Student: What surface does this minibinder cover on its target, a bacterial virulence factor domain-containing protein?

The target sequence, possibly a single domain, is: MTSRQGRSRNRRSRSELVVIYWRDIPAQVTARFGEEKMAVTLHRRFQAAIDRAAMVAGKKTYDEYISEWRRTSRPCQGNVEEEARRAAARLEQEYPSDRVRAIASNGGFEESASEEGTS

The starting binder is: NLRELLERVRDNPENWKEDADEFLRELAESRGHRRVIIELIILEISGDREEFIEYMERVLERIESQ

A model of the two together, with the target as the first chain:
Amino acid sequence: MTSRQGRSRNRRSRSELVVIYWRDIPAQVTARFGEEKMAVTLHRRFQAAIDRAAMVAGKKTYDEYISEWRRTSRPCQGNVEEEARRAAARLEQEYPSDRVRAIASNGGFEESASEEGTS
Amino acid sequence: NLRELLERVRDNPENWKEDADEFLRELAESRGHRRVIIELIILEISGDREEFIEYMERVLERIESQ
């Protein structure tokens, strides 16, 4: 075991992988490292699904629509180009057209039947 | 006015997202721009101001040429 396992850099030098969603529909992946970044926009079917989901959900105003956009992030290793392309490819595989269409038809949520509440 | 909002985004880099939101809000009132709005929102959330401005310019050129 060598000491090259990320100890040579602070949190500021760690790569970050960001995925942007509208509700449960992913739209873009971005990997960032310092000022370096690589953004990969997912296939058109995702944007079409977001458009449909918003119609199904009855989002009428910009403010109602924009409030549903979310970003997630996690640390990652590797260069920004490789990480962004790999993550985008995985999302493309995890969300085949049938899954994306079902989410869109459900107003942008993949499943709502399991909301039982904790209290 | 959409052109005026583009100029404010250009001129105010410190608070450009407020003007960007206003631009997007005005576009949303026009029913023919939903795909463009999605693309612009992605750029805003990503913090890609320069790309956002380039896209605004292309959208306005299209609107103004029709």
């Amino acid at each position: 075991m060598t000491s090259r396992q990320g100890r040579s850099r602070n949190r500021r030098s760690r790569s970050e992988l960001v995925v942007i969603y509208w509700r449960d529909i992913p739209a873009q992946v971005t990997a960032r490292f310092g000022e370096e970044k690589m953004a990969v926009t997912l296939h058109r079917r995702f944007q079409a699904a977001i458009d449909r989901a918003a119609m199904v959900a009855g989002k009428k105003t910009y403010d109602e629509y924009i409030s549903e956009w979310r970003r997630t992030s996690r640390p990652c290793q590797g260069n920004v180009e490789e990480e962004a392309r790999r993550a985008a490819a995985r999302l493309e595989q995890e969300y085949p057209s049938d899954r994306v269409r079902a989410i869109a038809s459900n107003g942008g949520f993949e499943e709502s039947a399991s909301e039982e509440g904790t209290s | 006015n959409l052109r005026e909002l583009l100029e404010r985004v250009r001129d105010n880099p410190e608070n450009w997202k407020e003007d960007a939101d206003e631009f997007l809000r005005e576009l949303a009132e026009s029913r023919g721009h939903r795909r463009v709005i999605i693309e612009l929102i992605i750029l805003e959330i990503s913090g890609d101001r320069e790309e956002f401005i380039e896209y605004m310019e292309r959208v306005l050129e299209r609107i103004e040429s029709q």

Tutor: It covers a patch where helices meet strands. The binder's second helix lies against target Y62 and D63. Its third lays I38, I41, I42 and I45 across a largely hydrophobic surface that includes target I20, Y65 and W69. Binder R34 and D48 form salt bridges with target D51 and K37, respectively. None of these binders has been made or tested, so every structure and outcome is computed.

Student: Each candidate changes the best binder so far, the parent. What does E39Q do?

Tutor: Predicted binding is essentially unchanged, so the parent stays. In the third helix, glutamate only grazes target Q47, while glutamine hydrogen-bonds to it. Binder R35 also comes close to target R44, and repulsion between them may offset that bond.

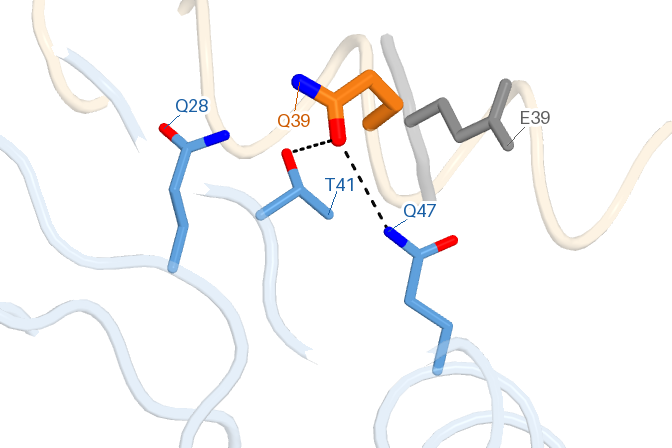
E39Q is shown with the old side chain gray, the new one orange, and target Q28, T41 and Q47 blue. In every panel, a dashed line is a polar contact in that particular model; the text follows the consensus of the predictions, so the two can differ.

Student: What about L43D/I45L, in the same helix?

Tutor: The predicted effect is strongly negative. In the parent, L43 has no lasting target contact, while I45 rests on target I20 and W69. This candidate cannot be placed reliably on the target, so contacts cannot tell us which change hurts.

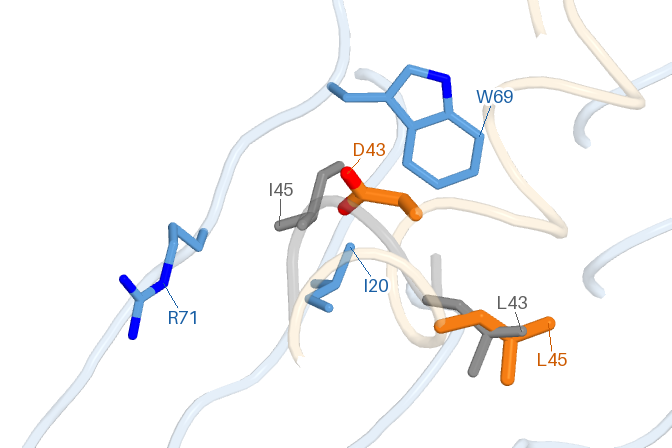
L43D/I45L is overlaid on the parent's pose beside target I20, W69 and R71.

Student: And Y55K, in the fourth helix?

Tutor: Predicted binding is improved, and this becomes the parent. Neither tyrosine nor lysine keeps a contact with the target, but binder R34 now leans on target M55, and binder R35 on target D51. The benefit seems indirect, perhaps from a shift in how the helices sit.

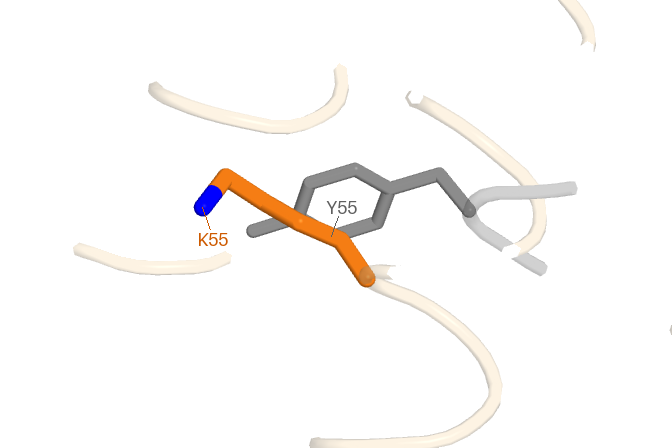
Y55K is shown with no target residue near enough to draw.

Student: How does R35G/E39T/I45P fare?

Tutor: It underperforms badly in silico, with no dependable bound structure. It removes the side chains that pair with target D51 and cover target I20 and W69. Glycine and proline may also destabilize the third helix, though the three changes cannot be separated.

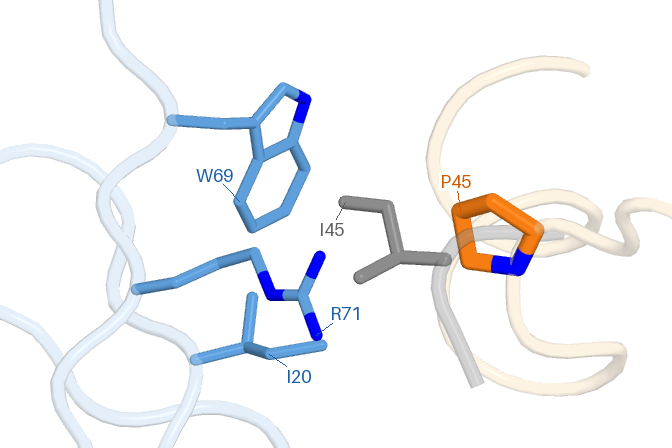
I45P appears with target I20, W69 and R71.

Student: What happens with D21L/E39K?

Tutor: Predicted binding is greatly reduced. Binder D21, in the second helix, touches target Y62 and hydrogen-bonds to it. Leucine cannot form that bond and hardly reaches the tyrosine. Binder K39 finds no steady partner, and several contacts with target D51 disappear. The lost hydrogen bond is a plausible contributor.

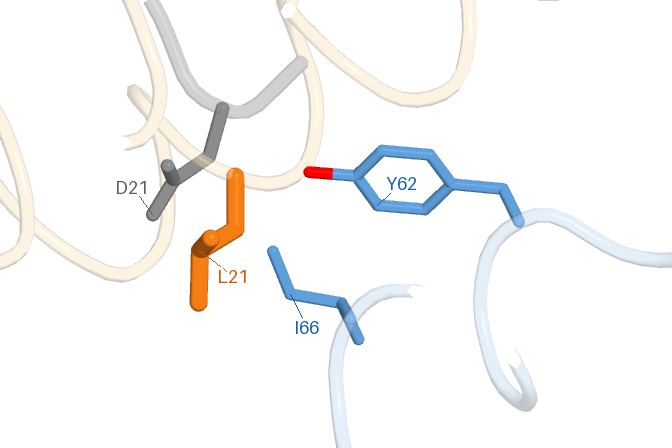
D21L appears with target Y62 and I66.

Student: What does I45L do alone?

Tutor: It is expected to hurt. Leucine keeps the contact with target I20 but loses W69, and binder R34 gives up its hold on target M55 and the D51 backbone. Leucine and isoleucine are the same size, so their different branching probably alters the fit in this parent.

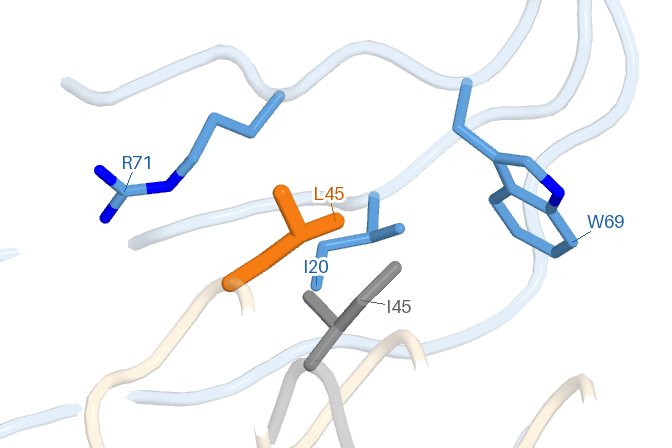
I45L is shown beside target I20, W69 and R71.

Student: How about D21E/R34Y/E39G?

Tutor: The predicted effect is very negative, and the binding arrangement is uncertain. Binder R34 forms a salt bridge with target D51 and a hydrogen bond to its backbone, and tyrosine lacks the charge for that bridge. Lengthening binder D21 beside target Y62, or putting glycine in a helix, could also cost something.

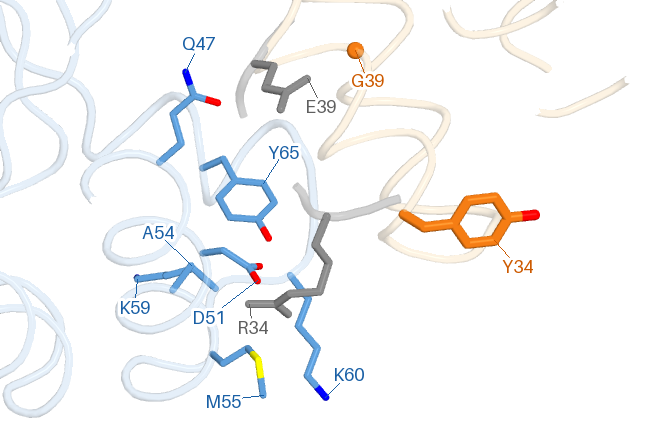
R34Y/E39G is overlaid on the parent's pose near target Q47, D51 and M55.

Student: And R31K/I38G/S46A?

Tutor: Predicted binding is sharply reduced. Binder I38 nestles among target Q47, I50, D51 and W69, where glycine probably leaves a gap. Binder A46 loses serine's hydrogen bonds to target Q28 and K37, and binder R34 lets go of target D51 and M55. Loop position 31 has no steady contact either way, and no single change can take the blame.

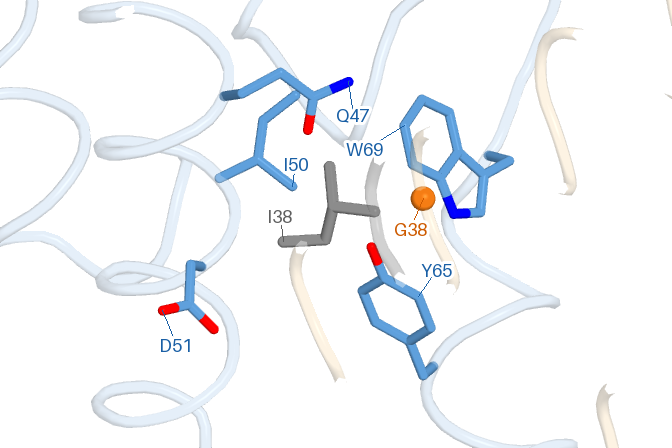
I38G appears among target Q47, I50, D51, Y65 and W69.

Student: What comes of R25Y/R34F/I42V?

Tutor: It is expected to hurt severely, and no reliable complex emerges. The two arginines form salt bridges with target D63 and D51, which neutral aromatic rings cannot replace. Valine also shortens binder I42, which sits against target I20, A27, Q28, Q47 and W69. Any of these could matter.

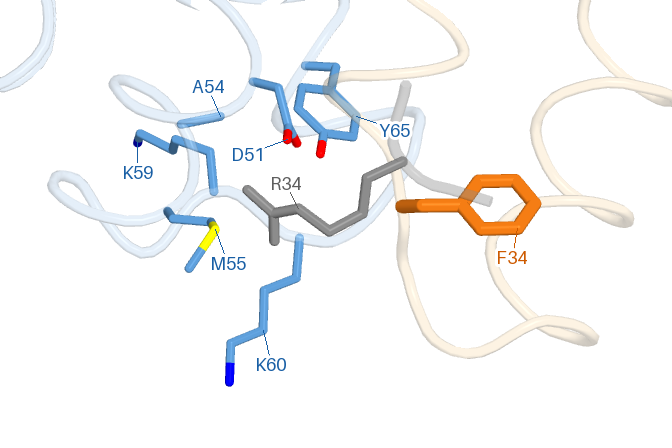
R34F is overlaid on the parent's pose near target D51, M55 and Y65.

Student: What about A28S/I38V/I45V?

Tutor: This candidate underperforms by a wide margin in silico. Serine only brushes target Y62, against which alanine fits. Binder V38 loses target I50 and D51, and binder V45 loses target W69. Together, these losses suggest that the surface needs more filling than the valines provide.

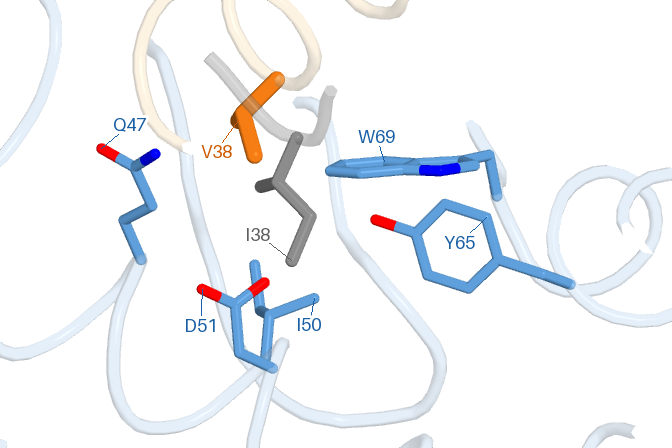
I38V is shown with target Q47, I50, D51, Y65 and W69.

Student: And R34V by itself?

Tutor: The predicted effect is negative. Valine still touches target D51, but arginine's salt bridge, its hydrogen bond to the D51 backbone and its contact with target M55 are gone. This suggests that D51 prefers a positive partner to a merely nonpolar neighbor.

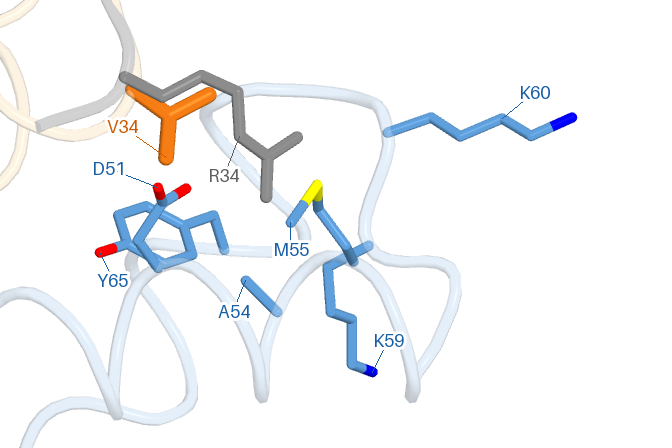
R34V appears near target D51, A54 and M55.

Student: What does I38R/S46A do?

Tutor: It outperforms the parent in silico and replaces it. Binder R38 keeps isoleucine's packing against target Q47, I50 and W69, adding a hydrogen bond to Q47 and a salt bridge with D51. Meanwhile, binder R34 loses its bonds to D51, binder A46 loses serine's hydrogen bonds, and binder I45 gains contact with target R71. Arginine's long stem and charged tip seem to suit this mixed site, although neither change is isolated.

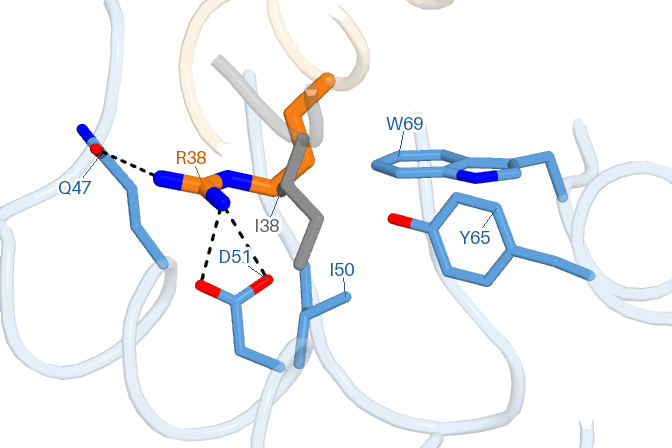
I38R is shown among target Q47, I50, D51, Y65 and W69.

Student: How does R25Y/A28I compare with that parent?

Tutor: Predicted binding is much reduced, with no trustworthy placement on the target. Tyrosine cannot keep binder R25's salt bridge with target D63, and isoleucine might crowd target Y62, which binder A28 lightly touches. Both explanations are tentative.

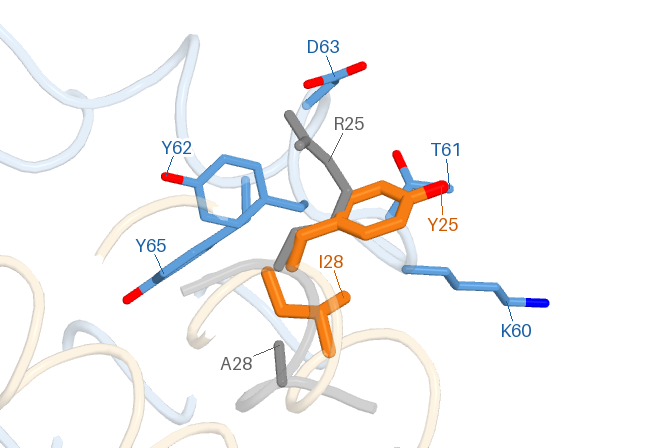
R25Y/A28I appears near target Y62, D63 and Y65.

Student: And R25H/A46K?

Tutor: It is expected to hurt considerably. Histidine stays against target Y62 but trades the salt bridge with D63 for a hydrogen bond, and binder I41 loses touch with Y62. Lysine, reaching further than alanine, lies against target I20 and hydrogen-bonds to Q28 and T30. Those additions apparently fail to compensate, or carry costs of their own.

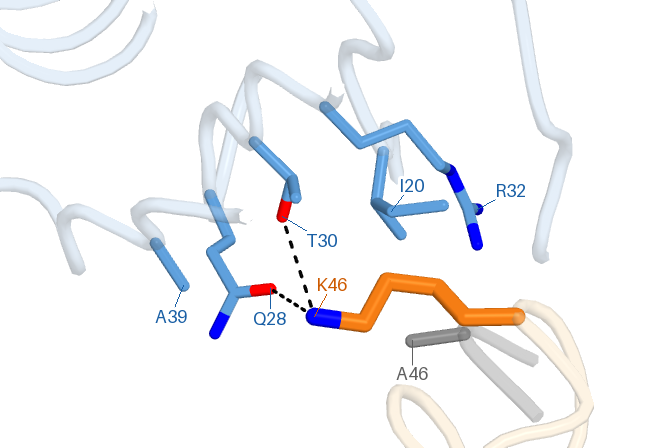
A46K is shown near target I20, Q28, T30 and R32.

Student: What about D21K/D48N?

Tutor: The predicted effect is strongly negative. Lysine loses aspartate's hydrogen bond to target Y62. In the binder's loop, neutral N48 still touches target K37 but cannot form the salt bridge, and binder I42 loses target I20. Either aspartate, or both, may be important.

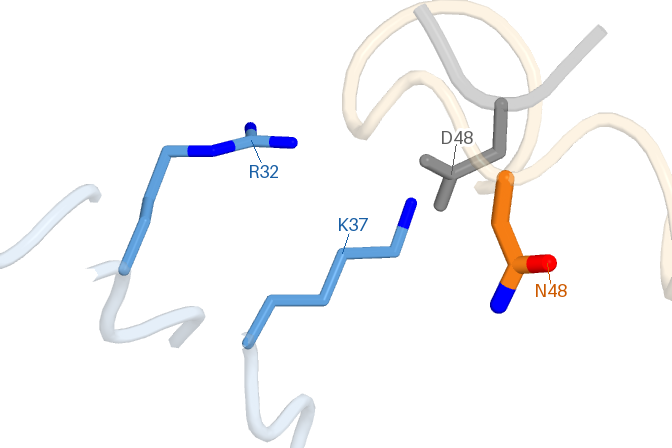
D48N appears with target R32 and K37.

Student: How does R25Y/I42V do?

Tutor: It underperforms heavily in silico, and its position on the target is unresolved. Judging from the parent, it sacrifices the charge pairing with target D63 and trims a side chain that covers target I20, Q28 and W69.

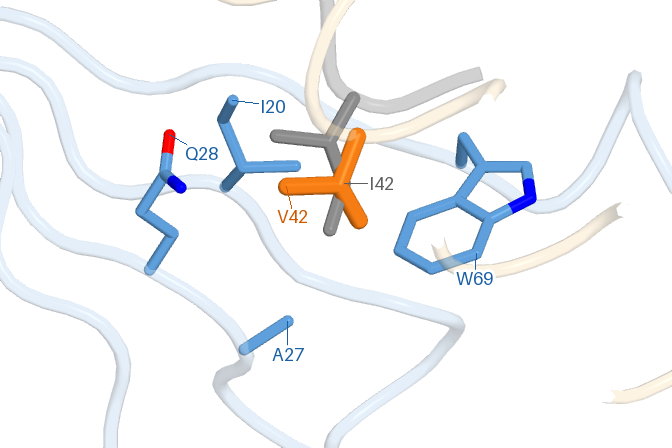
I42V is shown with target I20, A27, Q28 and W69.

Student: And R25M/D48E?

Tutor: Predicted binding is greatly reduced, again without a reliable complex. Glutamate retains the charge that pairs with target K37, whereas methionine offers target D63 none. Every candidate replacing binder R25 fares far worse, which points to that arginine, though each carries other changes too.

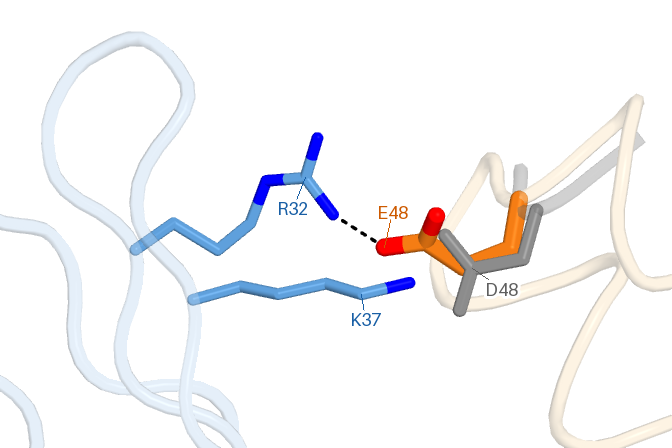
D48E is shown beside target R32 and K37.

Student: What happens with V36A/E44M/I45L?

Tutor: It is expected to help, and it becomes the parent. Binder position 36 has no steady contact before or after, while position 44 goes from grazing target Y62 to grazing I66. Binder L45 now covers both target I20 and W69, with a backbone hydrogen bond to R71. Binder I42 gains target A27, though binder I41 loses Y62 and binder D48 loses its salt bridge with K37. Since I45L alone hurts an earlier parent, leucine's fit probably depends on its surroundings.

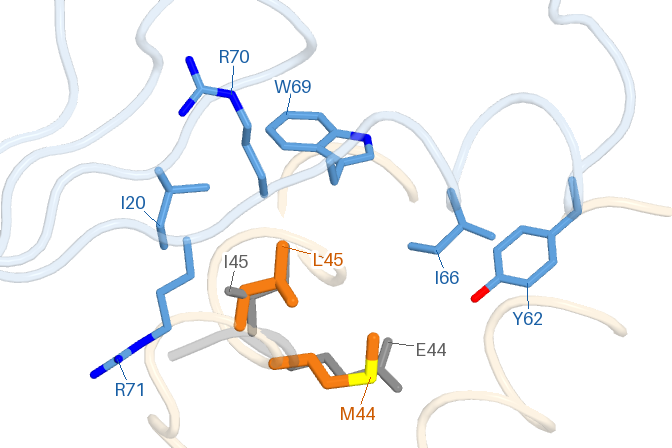
E44M/I45L appears with target I20, Y62, I66, W69 and R71.

Student: What does R35G do alone?

Tutor: Predicted binding is about the same, and the parent stays. Neither residue holds a target contact here, and binder D48 regains its salt bridge with target K37 without clear benefit. This arginine appears dispensable in this parent.

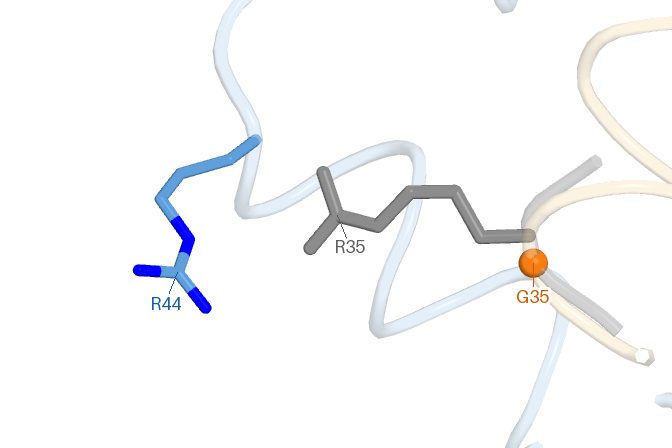
R35G is shown with target R44.

Student: Which design is best overall?

Tutor: The one carrying V36A/I38R/E44M/I45L/S46A/Y55K. Its predicted binding is greatly improved over the start, and its interface is modelled with confidence.

Its sequence is: NLRELLERVRDNPENWKEDADEFLRELAESRGHRRAIRELIILMLAGDREEFIEKMERVLERIESQ

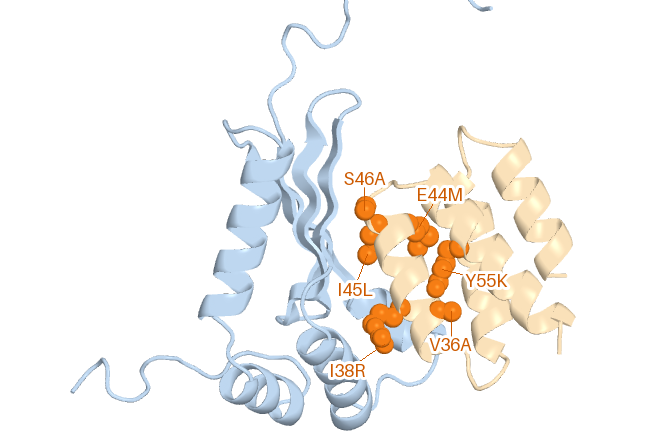
The final complex shows the target in pale blue, the binder in pale orange, and side chains differing from the start as orange spheres.

Student: So what does this target want from a binder?

Tutor: The predictions favor a well-filled hydrophobic center, with binder I41, I42 and L45 all meeting target W69. Position 45 takes isoleucine or leucine, depending on context. Target D51 favors a nearby arginine, supplied here by binder R38, which also packs against Q47 and W69.

Around target Y62, they favor binder D21 for its hydrogen bond, L24 and a small A28 for packing, and R25 for its salt bridge with target D63. At the other edge, acidic binder D48 and E51 pair with target R32 and K37, respectively.

They disfavor shrinking the central side chains, putting proline in the third helix, and removing charged partners without a substitute. Much of that evidence comes from combined changes, so the overall pattern is firmer than the verdict on any one residue.